Client: This site on a YpoC-like domain-containing protein from Bacillaceae is mostly helical, with greasy side chains interspersed among polar and charged ones. How does a nanobody cover the former without stranding the latter?

The target: MYKKVPSSFCVAPFYRDGEEVYVDEGQDFITRQLSYPFMEDITAFTKPWQVNTTEAIRELQRTFTCQKDRHLALFKEGKGKEIAHEQLVMKAFMLQSLYWLNGQRVKLTQVAHDVHTFTHAPLNAADRVLFVLHGQGDRGFVQLCSFMEDLNKLNERVDLLKKLSKRGSQL

The starting nanobody, numbered sequentially rather than by an antibody scheme: EVQLVESGGGLVQAGGSLGLSCSASGLTLSNALNGWYRQAPGKQREFVARISYDGEAAYADTVKGRFTISRDNAKNTVYLQMNSLKPEDTAVYYCSSLRIGGLPYWGQGTLVTVSS

Backbone model:
């Protein structure tokens, strides 16, 4: 079914006011994430900021990694326009990974503020996020790739800390 | 023009096996997330199996251990091997292909009937 994008997600370049997304409730988590930016945050079907966060982020990271070489090649060929919508979904993966890692649903209107408050963030995260969101071409995409790699490492570190904390509390 | 064409459906006895295939034209399956879904009469379409870009497979709990998804990139074809079939596996089976940033493409479906 078609659903109106909430006004809180109507932030350029991701959505204009009045846009709709097609929601297929029969699809699994990663399949819903592929067609439109921020689908799981918009729909709240699985709430990955609360449940199975580590694996949800791993799914986004795996999908991103599979696409990055193709996107790099297309930028080098001057074909960035052909992947413009795909790039929005991939930029959304960055924000989703960062917010979910900190236990929060994406708040697209508050990104500049929120990134400064996160306990778990890559070095210089606020400047790097803004560079990715406002950047165009292959330089912006190279930073996105670097930031996603840092988020992947951070997700694994946070998972390890959760496991070590569980062991300590069981003693 | 993008087309997905399923084949291999039919009537099979419970406990039997059946192999489905999905041939693609107009798109490259290795650049997409490919899946099988099924719809029984009067029910919603449900997820069955998915094969990712890197070949990693995922399955619905109801089919784990019985069904195997695979992809042949040279033939641009996705397969679903269904073993130990049960009457509740009776459905129209659809293949799908989804590129990042796109909407899914669907085949027309192939009917699988499992008699008891």

Consultant: Every structure and binding change here is a model's prediction, not a measurement. Each variant is compared with the template, the best design so far.

Client: What about L to F at position 33, in the binder's CDR1?

Consultant: It outperforms in silico and becomes the template. The leucine touches target T31 and L34; the ring keeps L34 and reaches T63 instead of T31. A broader nonpolar face probably fits these helices better, although binder E56 loses its salt bridge to target R62.

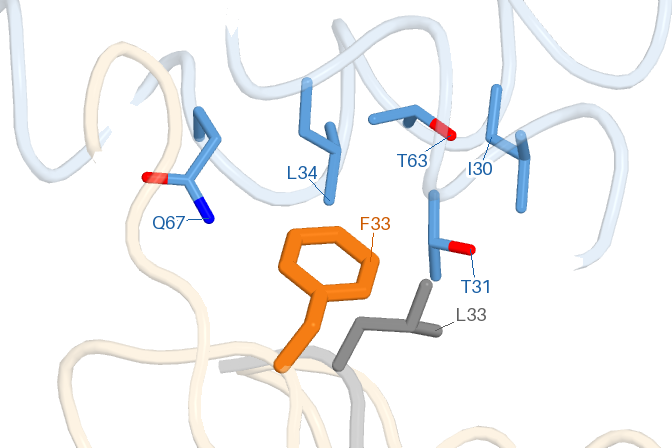
L to F at position 33 near target T31, L34 and T63, with the old side chain gray, the new one orange and the target blue. These views use one predicted model apiece and draw its polar contacts as dashes; only those that persist from model to model count as bonds in the text.

Client: D to E at position 54 in CDR2, with L to W at position 103 in CDR3?

Consultant: The pair is strongly disfavored by the calculation. In the template, binder D54 rests on target C66 and binder L103 on target Y36. The variant has no reliable placement, so neither enlargement can be singled out.

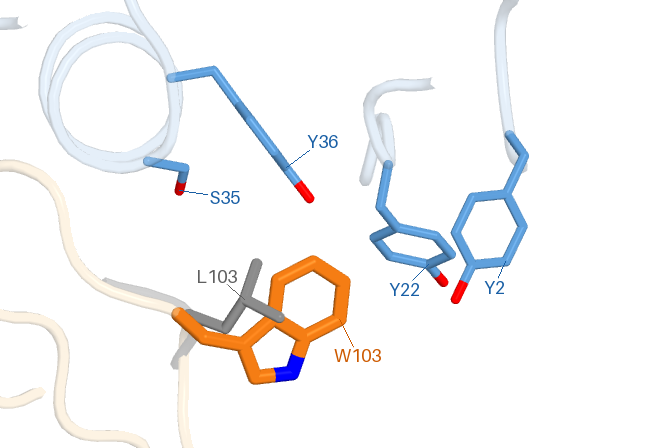
L to W at position 103, with target Y22, S35 and Y36.

Client: D to M at position 54?

Consultant: That gives a poorer predicted binder. Methionine lies against target C66 just as aspartate does, so the contacts don't explain the loss.

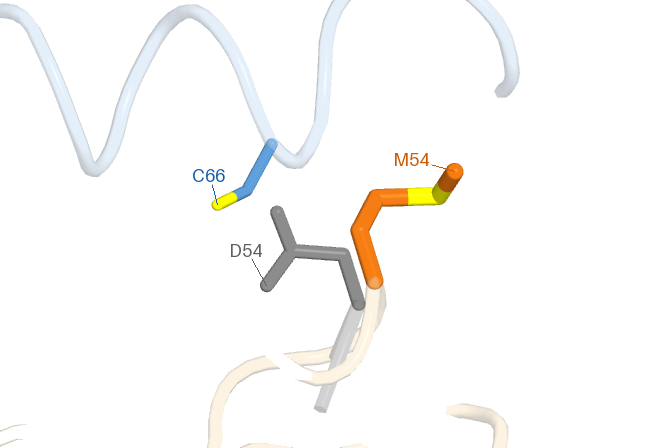
D to M at position 54, beside target C66.

Client: L to N at position 98 and I to M at position 100, both in CDR3?

Consultant: Together they are predicted to be harmless, without a gain, so the template stays. Binder N98 still touches target L34 and swaps nonpolar contact with T31 for a hydrogen bond to its backbone. Binder M100 keeps the isoleucine's contacts with target Q67, E86, V89 and M90 and adds F93, while binder G101 loses its hydrogen bond to target H85. Gains and losses may cancel.

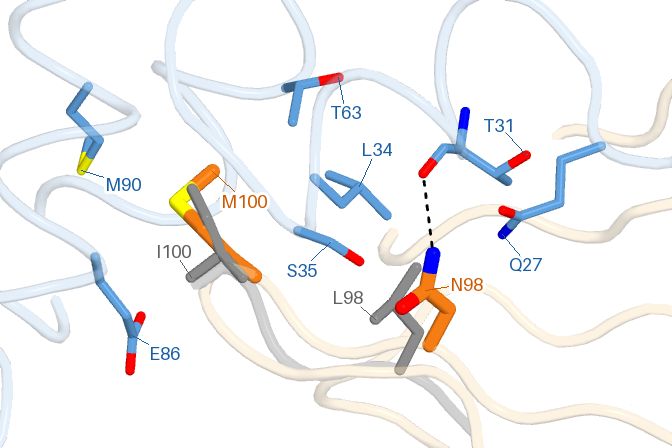
L to N at position 98 and I to M at position 100, with target T31, L34, E86 and M90.

Client: L to P at position 103?

Consultant: The calculation has no real preference. Proline trades target Y36 for Y22, and binder G102 now bonds to target S35 backbone to backbone. The loop seems to adjust without profit.

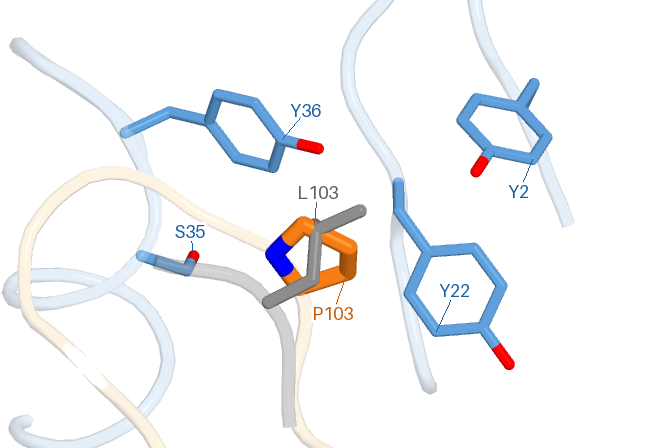
L to P at position 103, with target Y22, S35 and Y36.

Client: L to Y at position 103?

Consultant: This variant underperforms in silico. Tyrosine touches both target Y22 and Y36 and hydrogen-bonds to Y36, which looks richer than the leucine's contact. The ring's bulk may carry a cost that the contacts don't reveal.

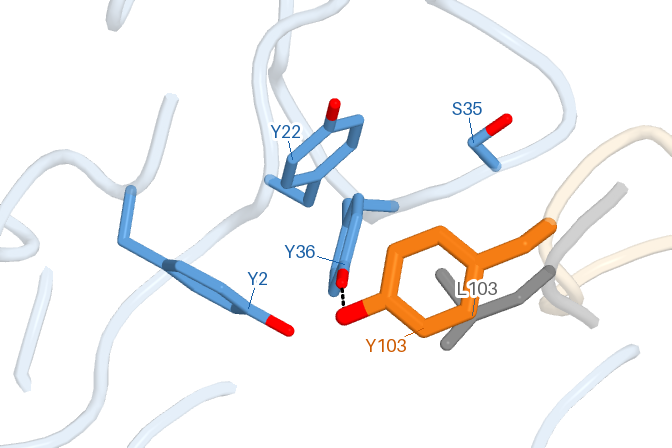
L to Y at position 103, with target Y22, S35 and Y36.

Client: L to Y at position 103 again, plus P to K at position 104?

Consultant: By the model, it is less likely to bind. Binder P104 only grazes target Q27 and S35, whereas the lysine forms a salt bridge with target D24. But binder Y103 has no lasting contact, and the new charge pair does not make up the deficit.

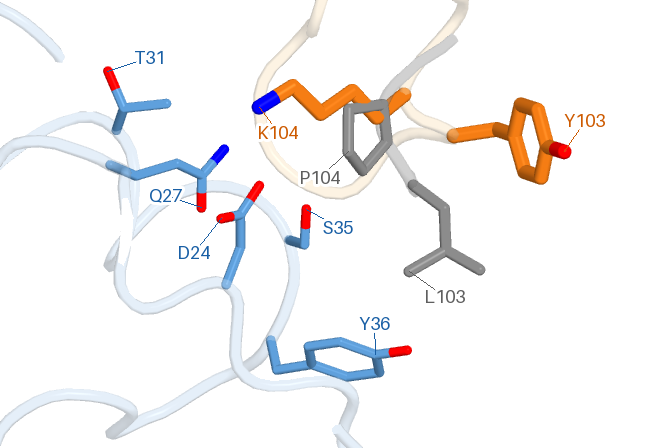
L to Y at position 103 and P to K at position 104, with target D24, Q27 and Y36.

Client: G to H at position 101, in CDR3?

Consultant: The edit is predicted to be helpful and joins the template. Glycine offers only backbone hydrogen bonds, to target L34 and H85. Histidine keeps the L34 bond, bonds to the H85 backbone, and lays its ring against target P37, H85, L88 and V89. It apparently covers surface that glycine leaves bare.

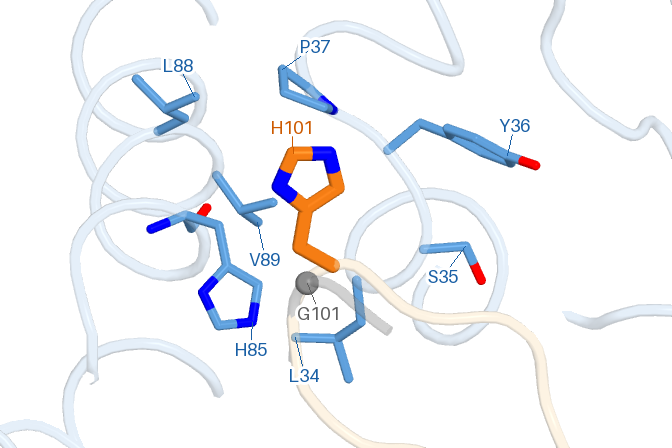
G to H at position 101, with target L34, P37, H85, L88 and V89.

Client: N to D at position 31, in CDR1?

Consultant: Predicted binding is essentially unchanged, and the edit is not kept. The asparagine makes no consistent contact, and the aspartate just brushes target R70, probably too loosely for the opposite charges to matter.

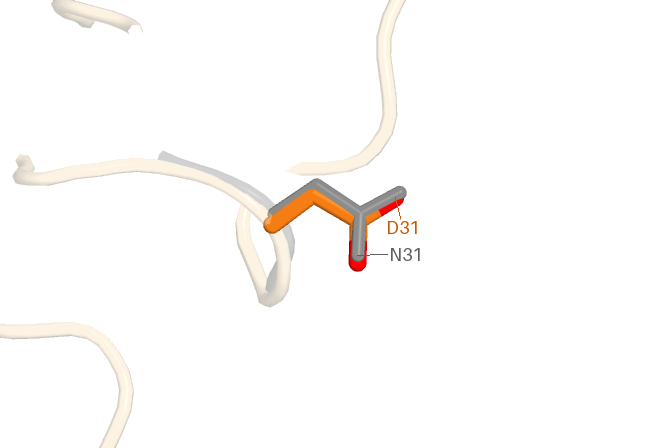
N to D at position 31, with no target residue near enough to draw.

Client: N to D at position 31 with I to T at position 100?

Consultant: This is a much poorer predicted binder. Binder D31 now forms a salt bridge with target R70, but binder T100 keeps only target L34, E86 and V89, losing the isoleucine's Q67 and M90. Since the aspartate alone is neutral, suspicion falls on the smaller, more polar threonine.

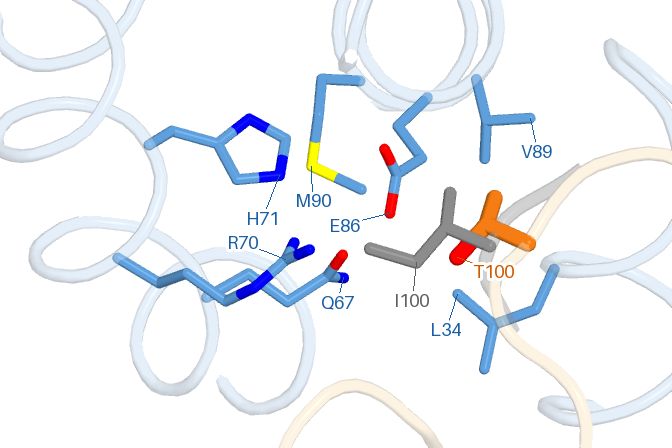
I to T at position 100, with target L34, Q67, V89 and M90.

Client: F to Q at position 33?

Consultant: It underperforms badly in silico. The ring's contacts with target L34 and T63 give way to a complex the model cannot settle on. A polar amide is presumably a poor cover for that patch.

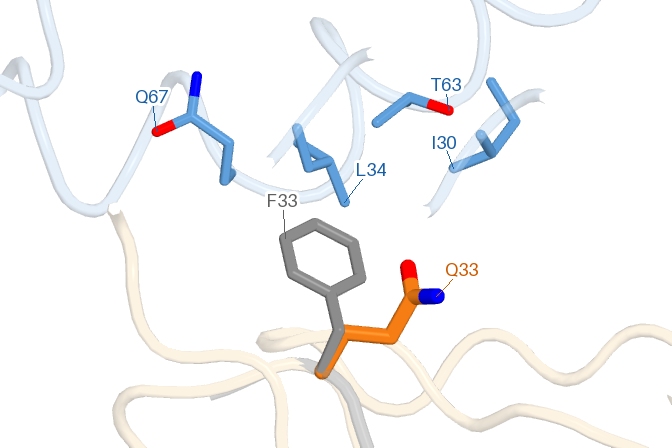
F to Q at position 33, laid onto the earlier design's pose, with target L34 and T63.

Client: N to D at position 31 with E to S at position 56, in CDR2?

Consultant: The calculation favors this variant, and both edits enter the template. Binder D31, replacing an unengaged asparagine, skims target R70. Binder E56 leans on target C66, which the serine hardly reaches. The aspartate's neutral showing alone points to the serine or the combination, though the contacts offer no clear reason.

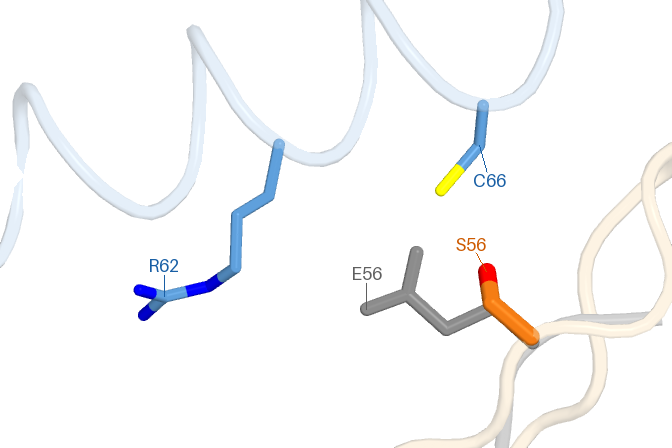
E to S at position 56, with target R62 and C66.

Client: G to R at position 102, in CDR3?

Consultant: It is predicted to be harmless but no help, so glycine stays. Arginine preserves the backbone hydrogen bond to target S35, and also touches and hydrogen-bonds to target H85. Ordering such a flexible side chain may cost what it earns.

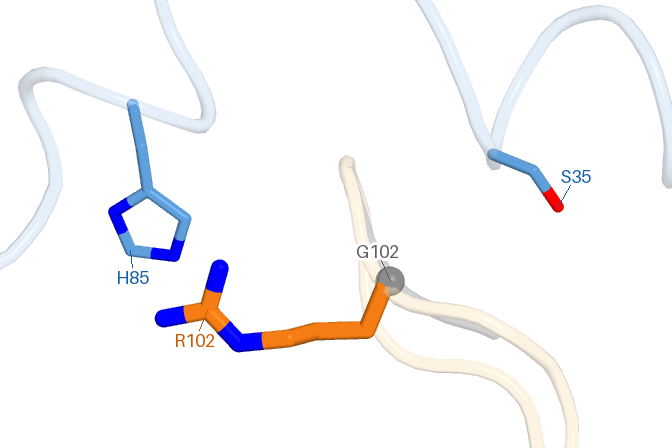
G to R at position 102, with target S35 and H85.

Client: Y to N at position 53 in CDR2, with H to Q at position 101?

Consultant: The model finds this far less likely to bind. Binder Y53 lies across target Q67 and R70, while asparagine only hydrogen-bonds to Q67. Binder Q101 keeps the L34 backbone bond and much of the histidine's footprint, but loses target Y36 and the bond to the H85 backbone. Binder G102 also lets go of target S35. Either lost ring could be responsible.

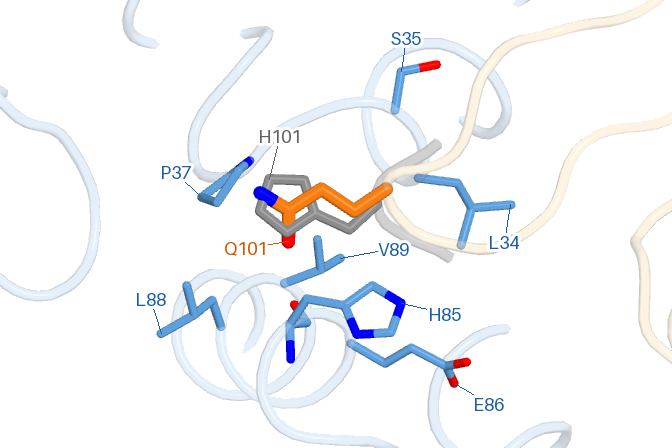
H to Q at position 101, with target L34, P37, H85 and V89.

Client: I to T at position 100 by itself?

Consultant: It is predicted to be very harmful. Threonine hydrogen-bonds to target Q67 but gives up the isoleucine's nonpolar contact with Q67 and M90, and binder H101 loses its bond to the target H85 backbone. A polar bond seemingly cannot replace hydrophobic bulk here.

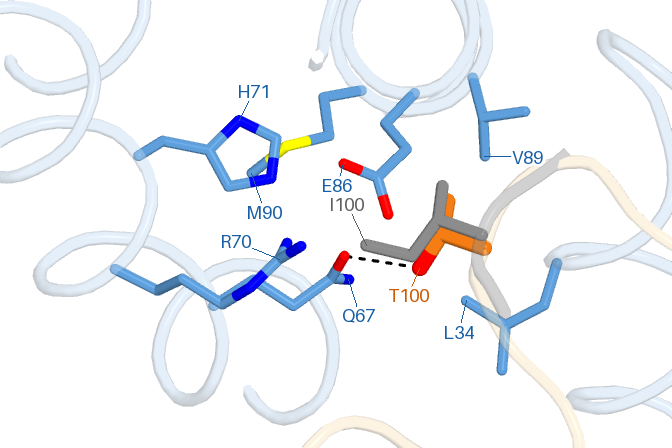
I to T at position 100, with target Q67, E86, V89 and M90.

Client: F to S at position 33?

Consultant: The calculation disfavors it heavily. Phenylalanine spans target L34, T63 and Q67 in this template; with serine, no trustworthy complex emerges. Since the longer glutamine fares similarly, nonpolar surface is probably what matters.

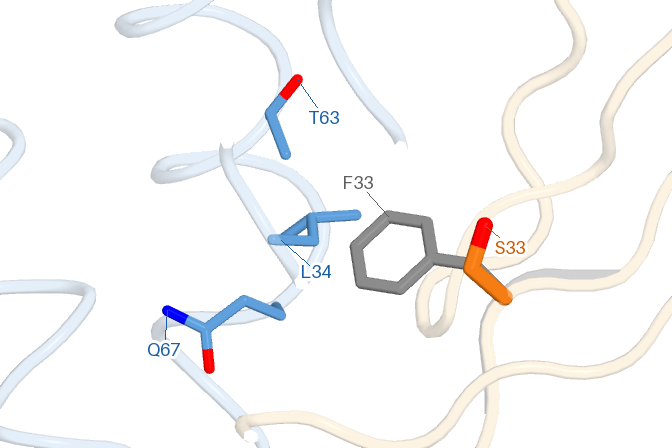
F to S at position 33, laid onto the earlier design's pose, with target L34, T63 and Q67.

Client: Which design comes out best overall?

Consultant: The one with N to D at position 31, L to F at position 33, E to S at position 56 and G to H at position 101. It is a far better predicted binder than the start, with a confidently modelled interface.

Its sequence: EVQLVESGGGLVQAGGSLGLSCSASGLTLSDAFNGWYRQAPGKQREFVARISYDGSAAYADTVKGRFTISRDNAKNTVYLQMNSLKPEDTAVYYCSSLRIHGLPYWGQGTLVTVSS

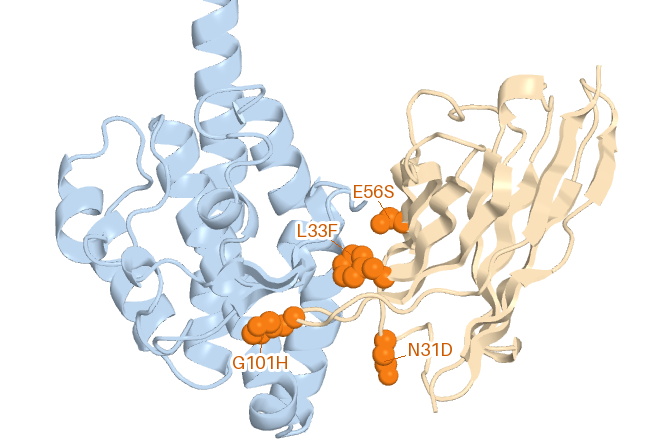
The whole final complex, target pale blue and binder pale orange, with side chains that differ from the start as orange spheres.

Client: So what does this target want from a binder?

Consultant: The predictions favor covering target L34 and its surroundings. That means phenylalanine at binder position 33, a sizeable hydrophobic residue at 100 reaching target V89 and M90, and histidine at 101, against target P37 and H85 with its backbone bonded to L34. Around that core, the modelled interface has binder Y53 across target Q67 and R70, and a salt bridge from binder R50 to target D28, though neither is tested alone.

On the binder, the predictions also favor keeping aspartate at 54, serine at 56 alongside aspartate at 31, and leucine or proline at 103. They argue against polar replacements at 33, threonine at 100, tyrosine at 103 and dropping the rings at 53 and 101 together. Extra salt bridges at the rim do not rescue the variants that gain them.